Our target was a DsrH-like protein from an unclassified Methanothrix, or possibly one domain of it: MEQDRQLHSDAKGPRVDVFLLTKPPFSERARFCMRLISLSENAVLYLAGDGVYMLLEEALEDLPLNRIVACQEDLEARGVQAKDKTVVLVDFYERLVDDAMNEENKLYAF

Our starting binder was an antibody Fv: VH: QVQLQQSGPDVVRPGVSVKISCKGSGYDIEFSLFHWVKQSHAKSLEWIGVILALVGYSKYNQKFKGKAAITVDKSSSTAYLELARLTSEDSAIYYCASLDLTPREYYWGQGTSVTVSS VL: DIVLTQSPATLSVTPGDSVSLSCRASQTIGDNLHWYQQKSHESPRLLIKYADTLESGIPSRFSGSGSGTDFTLSINSVETEDFGMYFCQQLYRSPLTFGAGTKLELK

Folding the sequences together gives this model.
């Protein structure tokens, strides 16, 4: 059972590789991001901007992701519906900063 | 060589604002957390808040909400702390500290003295 | 807010002595504690990360231990350049907080 980080956002979570994707599917940045995720043991994917269109891609489900987090504002602006295992956040960037403040985490942006 | 250079000391009157700068050089500040720390007399240290330069999002100690505003200008590699409506209790040394996320390294600025004189 | 209580407030020693500085957290914080040294008119200097990990460039006479609520910074054979203030900082929960410090001074 995943511990609910949203209720305890200030508490330090386990070490992860944090991937922020803002570019659309099939862009060079998105392809590179997906390749790096495939090599990670503990990956979390944050989707913002045009990156939220990745939720329409079947290939996303094949990636070894612990968590997918999507910006609510960006989903609504683009008419994209979050699927099963996606955490949708209003406070998306606050959570990203919380993960970045865990000094054991690595942050990658695309 | 990594360096954080803060703006010089300020002596100001109560009720005005001051804006302190912290210019980073020698590394890519985009992947940095910039923290601001207040050191008042009696040598106590207080965390004011942090900004992630990549996304420009600031998080604050509740004590400093309404008092402090943290921003970053990536084009000049400079983080800022603005302090509003100054009182004598705001007289302190203010430090910026950068945590470079890749690699994880800590850098501190030299400190900026702010004196509020009535 | 998590309160960090440092003791003693002042520690007077002769160079060559070995000393221990205490930091106690008001709640459990795992290993999420840093130690800093601050000399007069200088910025804080990170010594120990995550309770027990020595920062690069810090002399091996410094060490840290503890977890949960009780933490110790040890200095084996104090040298004259070690006099100054020592602060602990917790990184477990926002807001990040510091102890009030221990002053290490010449006896």
């Amino acid at each position: 059972m995943e511990q609910d980080r949203q209720l305890h956002s200030d508490a330090k979570g386990p070490r992860v590789d944090v991937f922020l994707l803002t570019k659309p599917p099939f862009s060079e940045r998105a392809r590179f991001c997906m390749r790096l995720i495939s090599l990670s043991e503990n990956a979390v994917l944050y989707l913002a901007g045009d990156g939220v269109y990745m939720l329409l891609e079947e290939a996303l489900e094949d990636l070894p992701l612990n968590r997918i987090v999507a910006c609510q504002e960006d989903l609504e602006a683009r008419g994209v519906q979050a699927k099963d295992k996606t955490v949708v956040l209003v406070d998306f960037y606050e959570r990203l900063v919380d993960d970045a403040m865990n000094e054991e985490n690595k942050l990658y942006a695309f | 060589q990594v360096q954080l250079q803060q703006s010089g000391p300020d002596v100001v009157r109560p009720g005005v604002s001051v804006k302190i700068s912290c210019k980073g050089s020698g590394y890519d500040i985009e992947f940095s957390l910039f923290h601001w720390v207040k050191q008042s007399h009696a040598k106590s240290l207080e965390w004011i808040g942090v900004i992630l330069a990549l996304v420009g999002y600031s998080k604050y100690n509740q004590k400093f909400k309404g008092k402090a505003a943290i921003t970053v200008d990536k084009s000049s590699s400079t983080a800022y702390l603005e302090l509003a409506r100054l009182t004598s209790e705001d007289s302190a040394i203010y430090y910026c500290a950068s945590l470079d996320l890749t690699p994880r390294e800590y850098y501190w600025g030299q400190g900026t003295s702010v004196t509020v004189s009535s | 807010d998590i309160v960090l209580t440092q003791s003693p407030a002042t520690l007077s020693v002769t160079p060559g002595d070995s000393v221990s500085l205490s930091c106690r957290a008001s709640q459990t914080i795992g290993d999420n504690l840093h130690w800093y040294q601050q000399k007069s008119h200088e910025s804080p200097r990170l010594l120990i990360k995550y309770a027990d990990t020595l920062e690069s460039g810090i002399p091996s006479r410094f060490s840290g231990s503890g977890s949960g609520t009780d933490f110790t910074l040890s200095i084996n054979s104090v040298e004259t350049e070690d006099f100054g203030m020592y602060f602990c900082q917790q990184l477990y929960r926002s807001p990040l907080t510091f102890g009030a410090g221990t002053k290490l001074e010449l006896k």

The site combined a helical stretch of the target, Y93 to M101, an acidic loop around E103, a strand running to A109, and the N-terminal loop. I will mark antibody residues HC or LC for heavy or light chain, numbered sequentially rather than by an antibody scheme. Unmarked residues belong to the target.

At the start, CDR-H2 lay against the helix and strand, while HC L33, HC V50 and LC L96 gathered around M101. CDR-H3 held the acidic loop, and the light chain reached both E103 and the segment from D10 to K12. Every structure and binding change here was computed, not measured. Each mutant was compared with the best design so far, which I call the reference.

We begin with LC S94Y in CDR-L3, which left the predicted chance of binding about the same. The serine had rested against D10, whereas the tyrosine lay on L7 and hydrogen-bonded to D98. The antibody shifted, gaining a salt bridge from HC E30 to K23 but losing heavy-chain packing on A100, M101 and L107. Gains and losses may have cancelled, and the serine stayed.

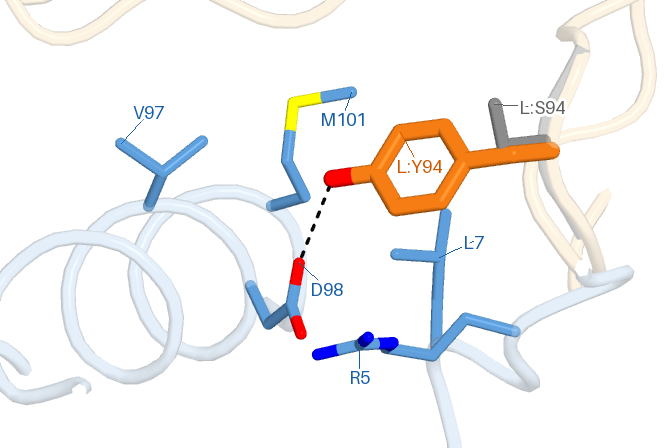
LC S94Y is shown near target L7 and D98, with the old binder laid onto the new pose, the old side chain gray, the new one orange and the target blue. Only one of the repeated predictions is pictured each time, with dashes for its possible hydrogen bonds; the discussion ignores those that don't recur across predictions.

LC Y92S, in the same loop, was far less likely to bind, by the model. The tyrosine had packed against A11 while its backbone hydrogen-bonded to that of K12. The mutant could not be placed reliably, so lost aromatic packing is only a possible explanation.

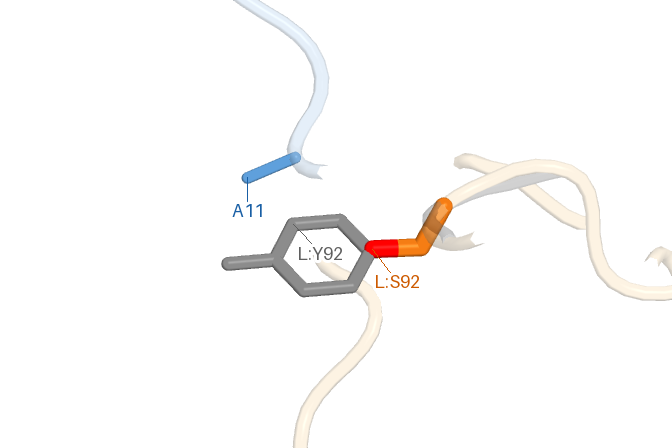
LC Y92S is shown beside target A11, with the mutant laid onto the earlier design's pose.

With HC Y57L in CDR-H2, the modelled likelihood of binding fell sharply. The tyrosine had spanned Y93, E94 and V97 on the helix. Leucine is hydrophobic but lacks a broad, flat ring and perhaps could not cover that surface, though there was no dependable structure to check.

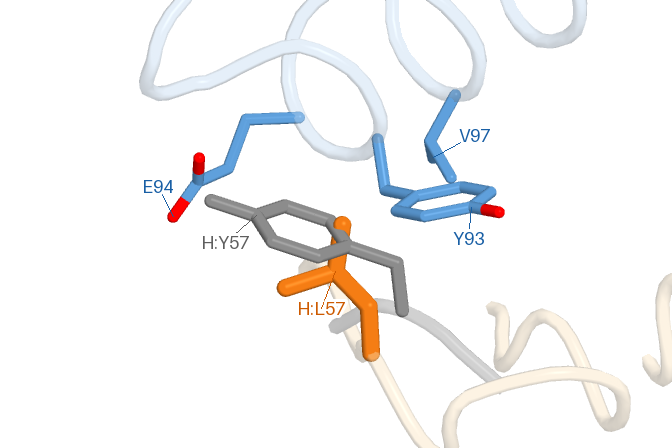
HC Y57L appears with target Y93, E94 and V97.

HC V50R also made binding much less likely in the model. The valine had sat against M101. No trustworthy pose emerged, but a long, charged arginine would plausibly fit poorly among the nonpolar groups around that methionine. The starting design remained the reference.

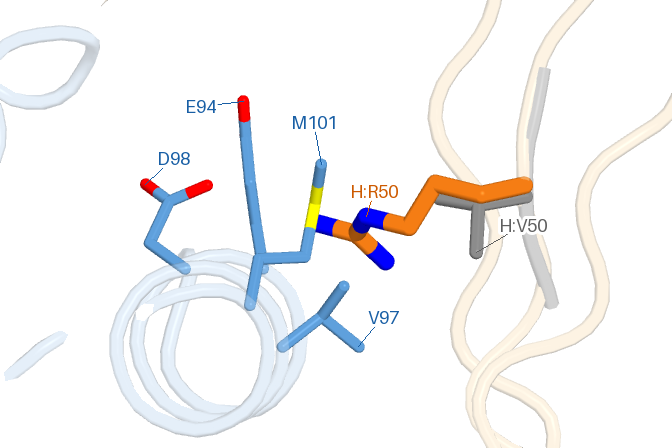
HC V50R is laid onto the earlier design's pose, near target V97, D98 and M101.

HC L54V, also in CDR-H2, was more likely to bind, by the model, and became the reference. The leucine had packed against L107 and A109, while the shorter valine only grazed A109. The antibody repositioned, so that LC N32 packed against H8 and LC Y50 hydrogen-bonded to it, although LC D1 came near the similarly charged D4. The benefit may have come from this new seating more than from the valine's own contact.

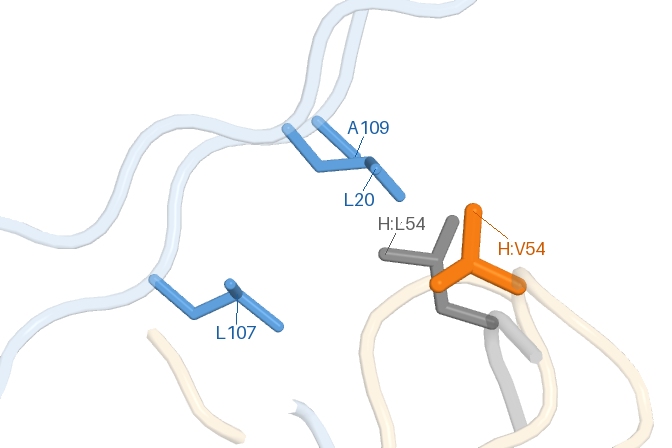
HC L54V is drawn with target L20, L107 and A109.

On that background, the model judged HC Y57W far less likely to bind, and it was dropped. It yielded no reliable pose to compare with the tyrosine's packing on Y93, E94 and V97. Since both leucine and a larger aromatic fared badly, this spot probably depended on tyrosine's particular shape or its hydroxyl.

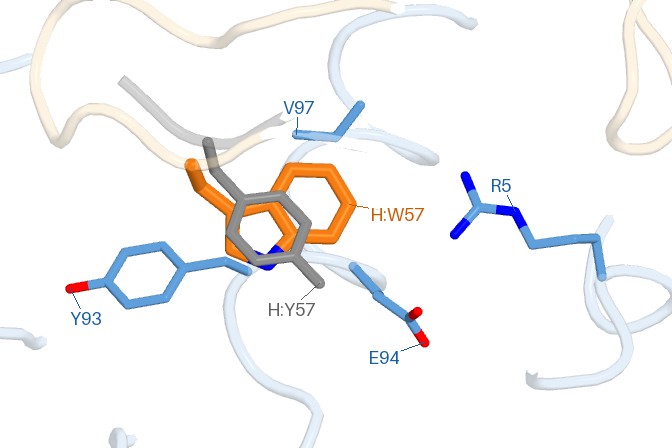
HC Y57W is shown with target R5, Y93, E94 and V97.

HC F31N, in CDR-H1, raised the predicted likelihood of binding and joined HC L54V in the reference. The phenylalanine had leaned on A109, and the asparagine merely brushed L107. Elsewhere, LC D52 gained a salt bridge to K12, while LC Y92 and LC R93 lost packing on D10 and Q6, respectively. The salt bridge may have helped, but the local contacts did not explain the gain.

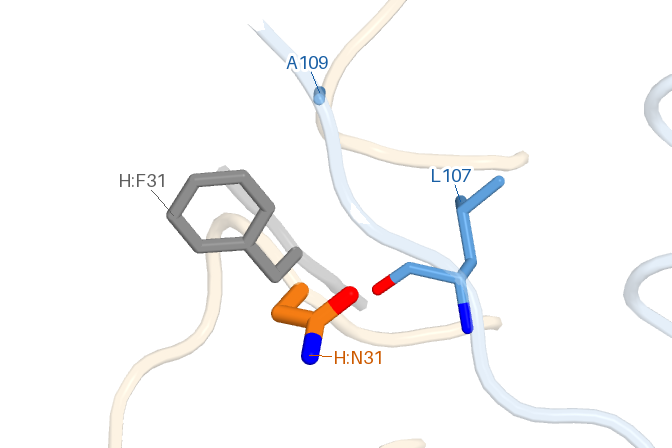
HC F31N appears beside target L107 and A109.

LC Y92N was less likely to bind, by the model, and was not kept. In the reference, the tyrosine now hydrogen-bonded to Q6 and D10, packed against Q6, and paired its backbone with that of L7. Asparagine held no lasting contact, and other light-chain contacts with H8 and S9 disappeared, although HC L101 gained packing on A100. In this design, the tyrosine seemed to steady the target's N-terminal loop.

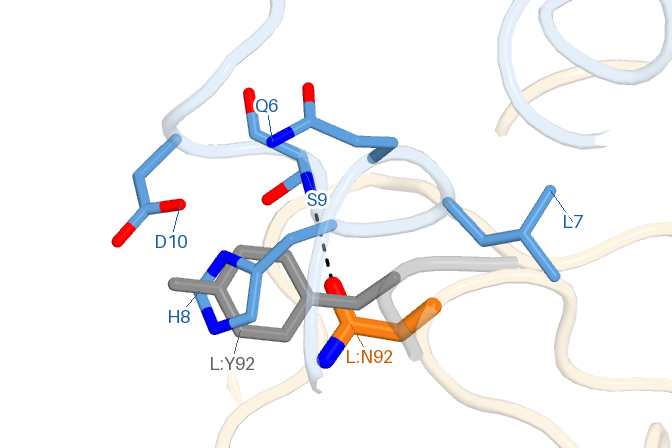
LC Y92N is shown along target residues Q6 to D10.

The replacement LC D31T, in CDR-L1, made little difference to predicted binding. The aspartate had lain against K12, and the threonine scarcely reached D10. LC Y92 and LC R93 regained their packing on D10 and Q6, perhaps in compensation.

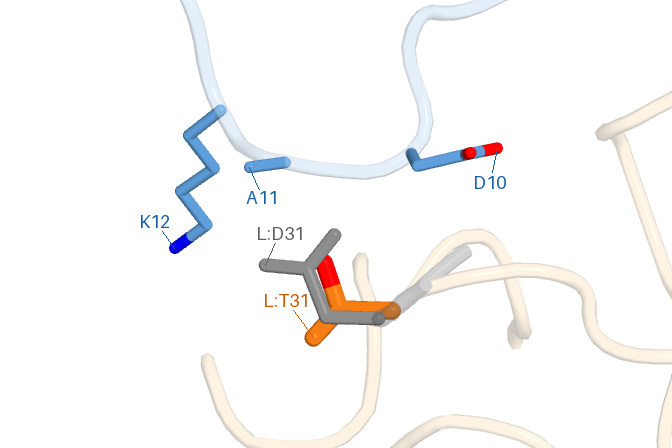
LC D31T is drawn with target D10, A11 and K12.

LC D31H was likewise about as likely to bind as the reference, by the model. Contact with K12 gave way to a backbone hydrogen bond with D10. The same CDR-L3 packing returned, while HC K59 lost contact with E94. The position appeared tolerant, and the aspartate stayed.

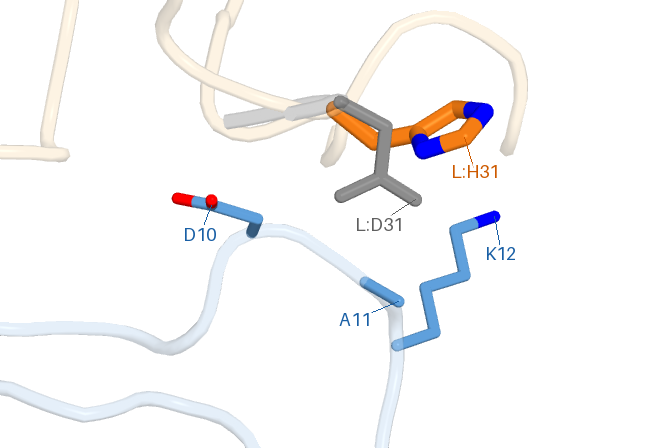
LC D31H is shown near target D10, A11 and K12.

With LC Y50R, in CDR-L2, binding became more likely in the model, and this replacement was carried forward. The tyrosine had hydrogen-bonded to H8 and packed against H8 and E103. Arginine lay along K12, E103 and E104, forming a salt bridge with E104. In addition, HC R104 gained a salt bridge to E103, LC H34 packed against E103, and HC T102 met Y108. A long, positive side chain probably suited these neighbouring glutamates.

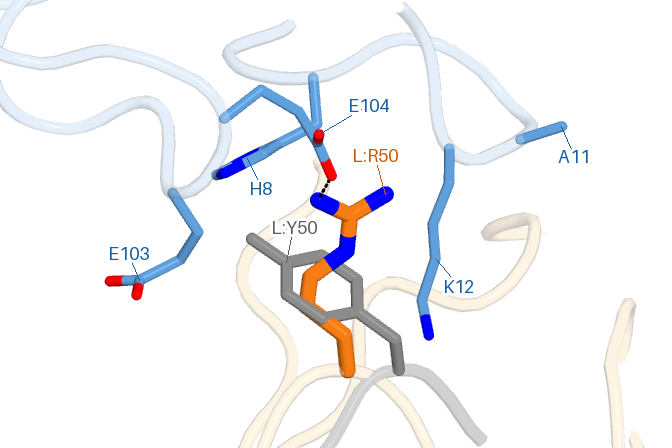
LC Y50R appears with target H8, K12, E103 and E104.

LC Y92N, tried again on this new reference, left the modelled chance of binding essentially unchanged and was not adopted. Asparagine gave up the tyrosine's contacts with Q6, H8 and D10, but this time kept the backbone hydrogen bond to L7. Perhaps the hold provided by LC R50 made the tyrosine less necessary. The cost of a replacement depended on its background.

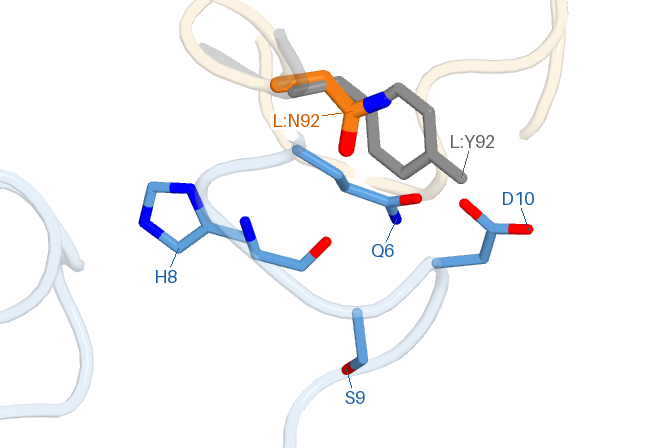
LC Y92N is drawn beside target Q6, H8, S9 and D10.

HC L52W, in CDR-H2, was far less likely to bind, by the model, so the leucine stayed. Tryptophan retained the packing on L96 and V97 and added A100, while HC T102 lost Y108. The bulky ring may have disturbed the nearby fit, though the contacts hardly explained so large a drop.

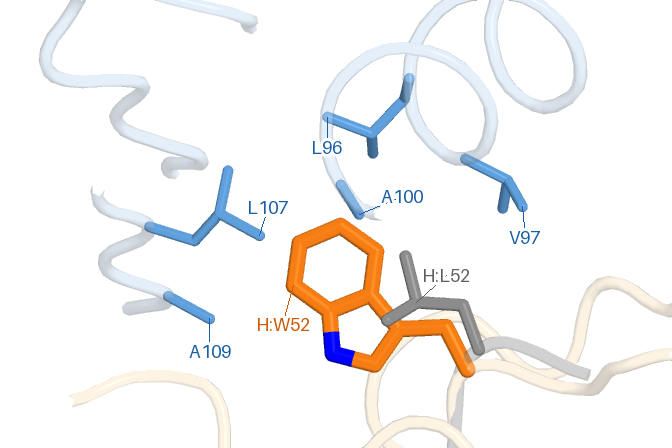
HC L52W is shown with target L96, V97 and A100.

For LC D52W, in CDR-L2, the prediction hardly moved, and the reference stood. The aspartate's salt bridge to K12 vanished, and tryptophan found no stable partner. LC D31 also came near the like charge of E104, and LC R93 lost its packing on D4. Apparently that salt bridge was dispensable here.

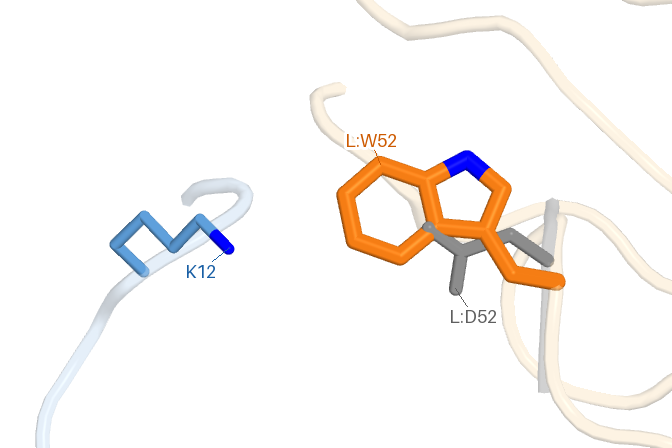
LC D52W appears with target K12.

HC N31F, restoring the original residue, was about as likely to bind as the reference in the model, and asparagine was retained. A glancing contact with L107 gave way to packing on A109, while HC T102 lost Y108 and HC R104 lost its salt bridge to E103. Asparagine's earlier advantage thus seemed to depend on context.

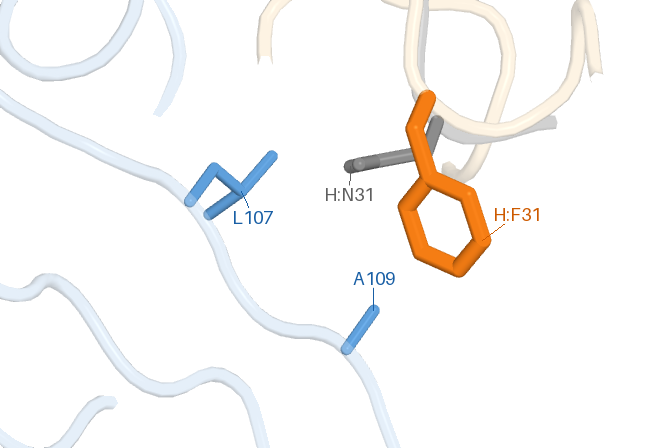
HC N31F is drawn near target L107 and A109.

The best design overall carried HC F31N/L54V and LC Y50R, had a confidently predicted interface, and was far more likely to bind than the start, by the model: VH: QVQLQQSGPDVVRPGVSVKISCKGSGYDIENSLFHWVKQSHAKSLEWIGVILAVVGYSKYNQKFKGKAAITVDKSSSTAYLELARLTSEDSAIYYCASLDLTPREYYWGQGTSVTVSS VL: DIVLTQSPATLSVTPGDSVSLSCRASQTIGDNLHWYQQKSHESPRLLIKRADTLESGIPSRFSGSGSGTDFTLSINSVETEDFGMYFCQQLYRSPLTFGAGTKLELK

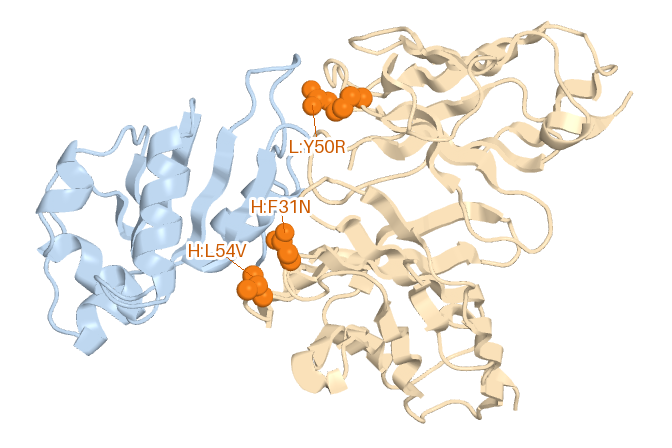
The whole final complex is shown with the target pale blue, the binder pale orange, and the side chains of HC F31N/L54V and LC Y50R as orange spheres.

So what did this target want? On the helix, the predictions favored closely fitted packing: tyrosine at HC 57 across Y93, E94 and V97, leucine at HC 52 against L96 and V97, and a small nonpolar residue at HC 50 beside M101. Near A109, they preferred valine to leucine at HC 54. At the acidic loop they favored positive charge, with LC R50 pairing with E104 and HC R104, which was never varied, pairing with E103.

Tyrosine was the safest choice at LC 92 for the N-terminal loop, although asparagine was tolerated once LC R50 was present. LC 31, LC 52 and, in the final background, HC 31 accepted the alternatives tried. The predictions argued against arginine at HC 50, tryptophan at HC 52, leucine or tryptophan at HC 57, and serine at LC 92.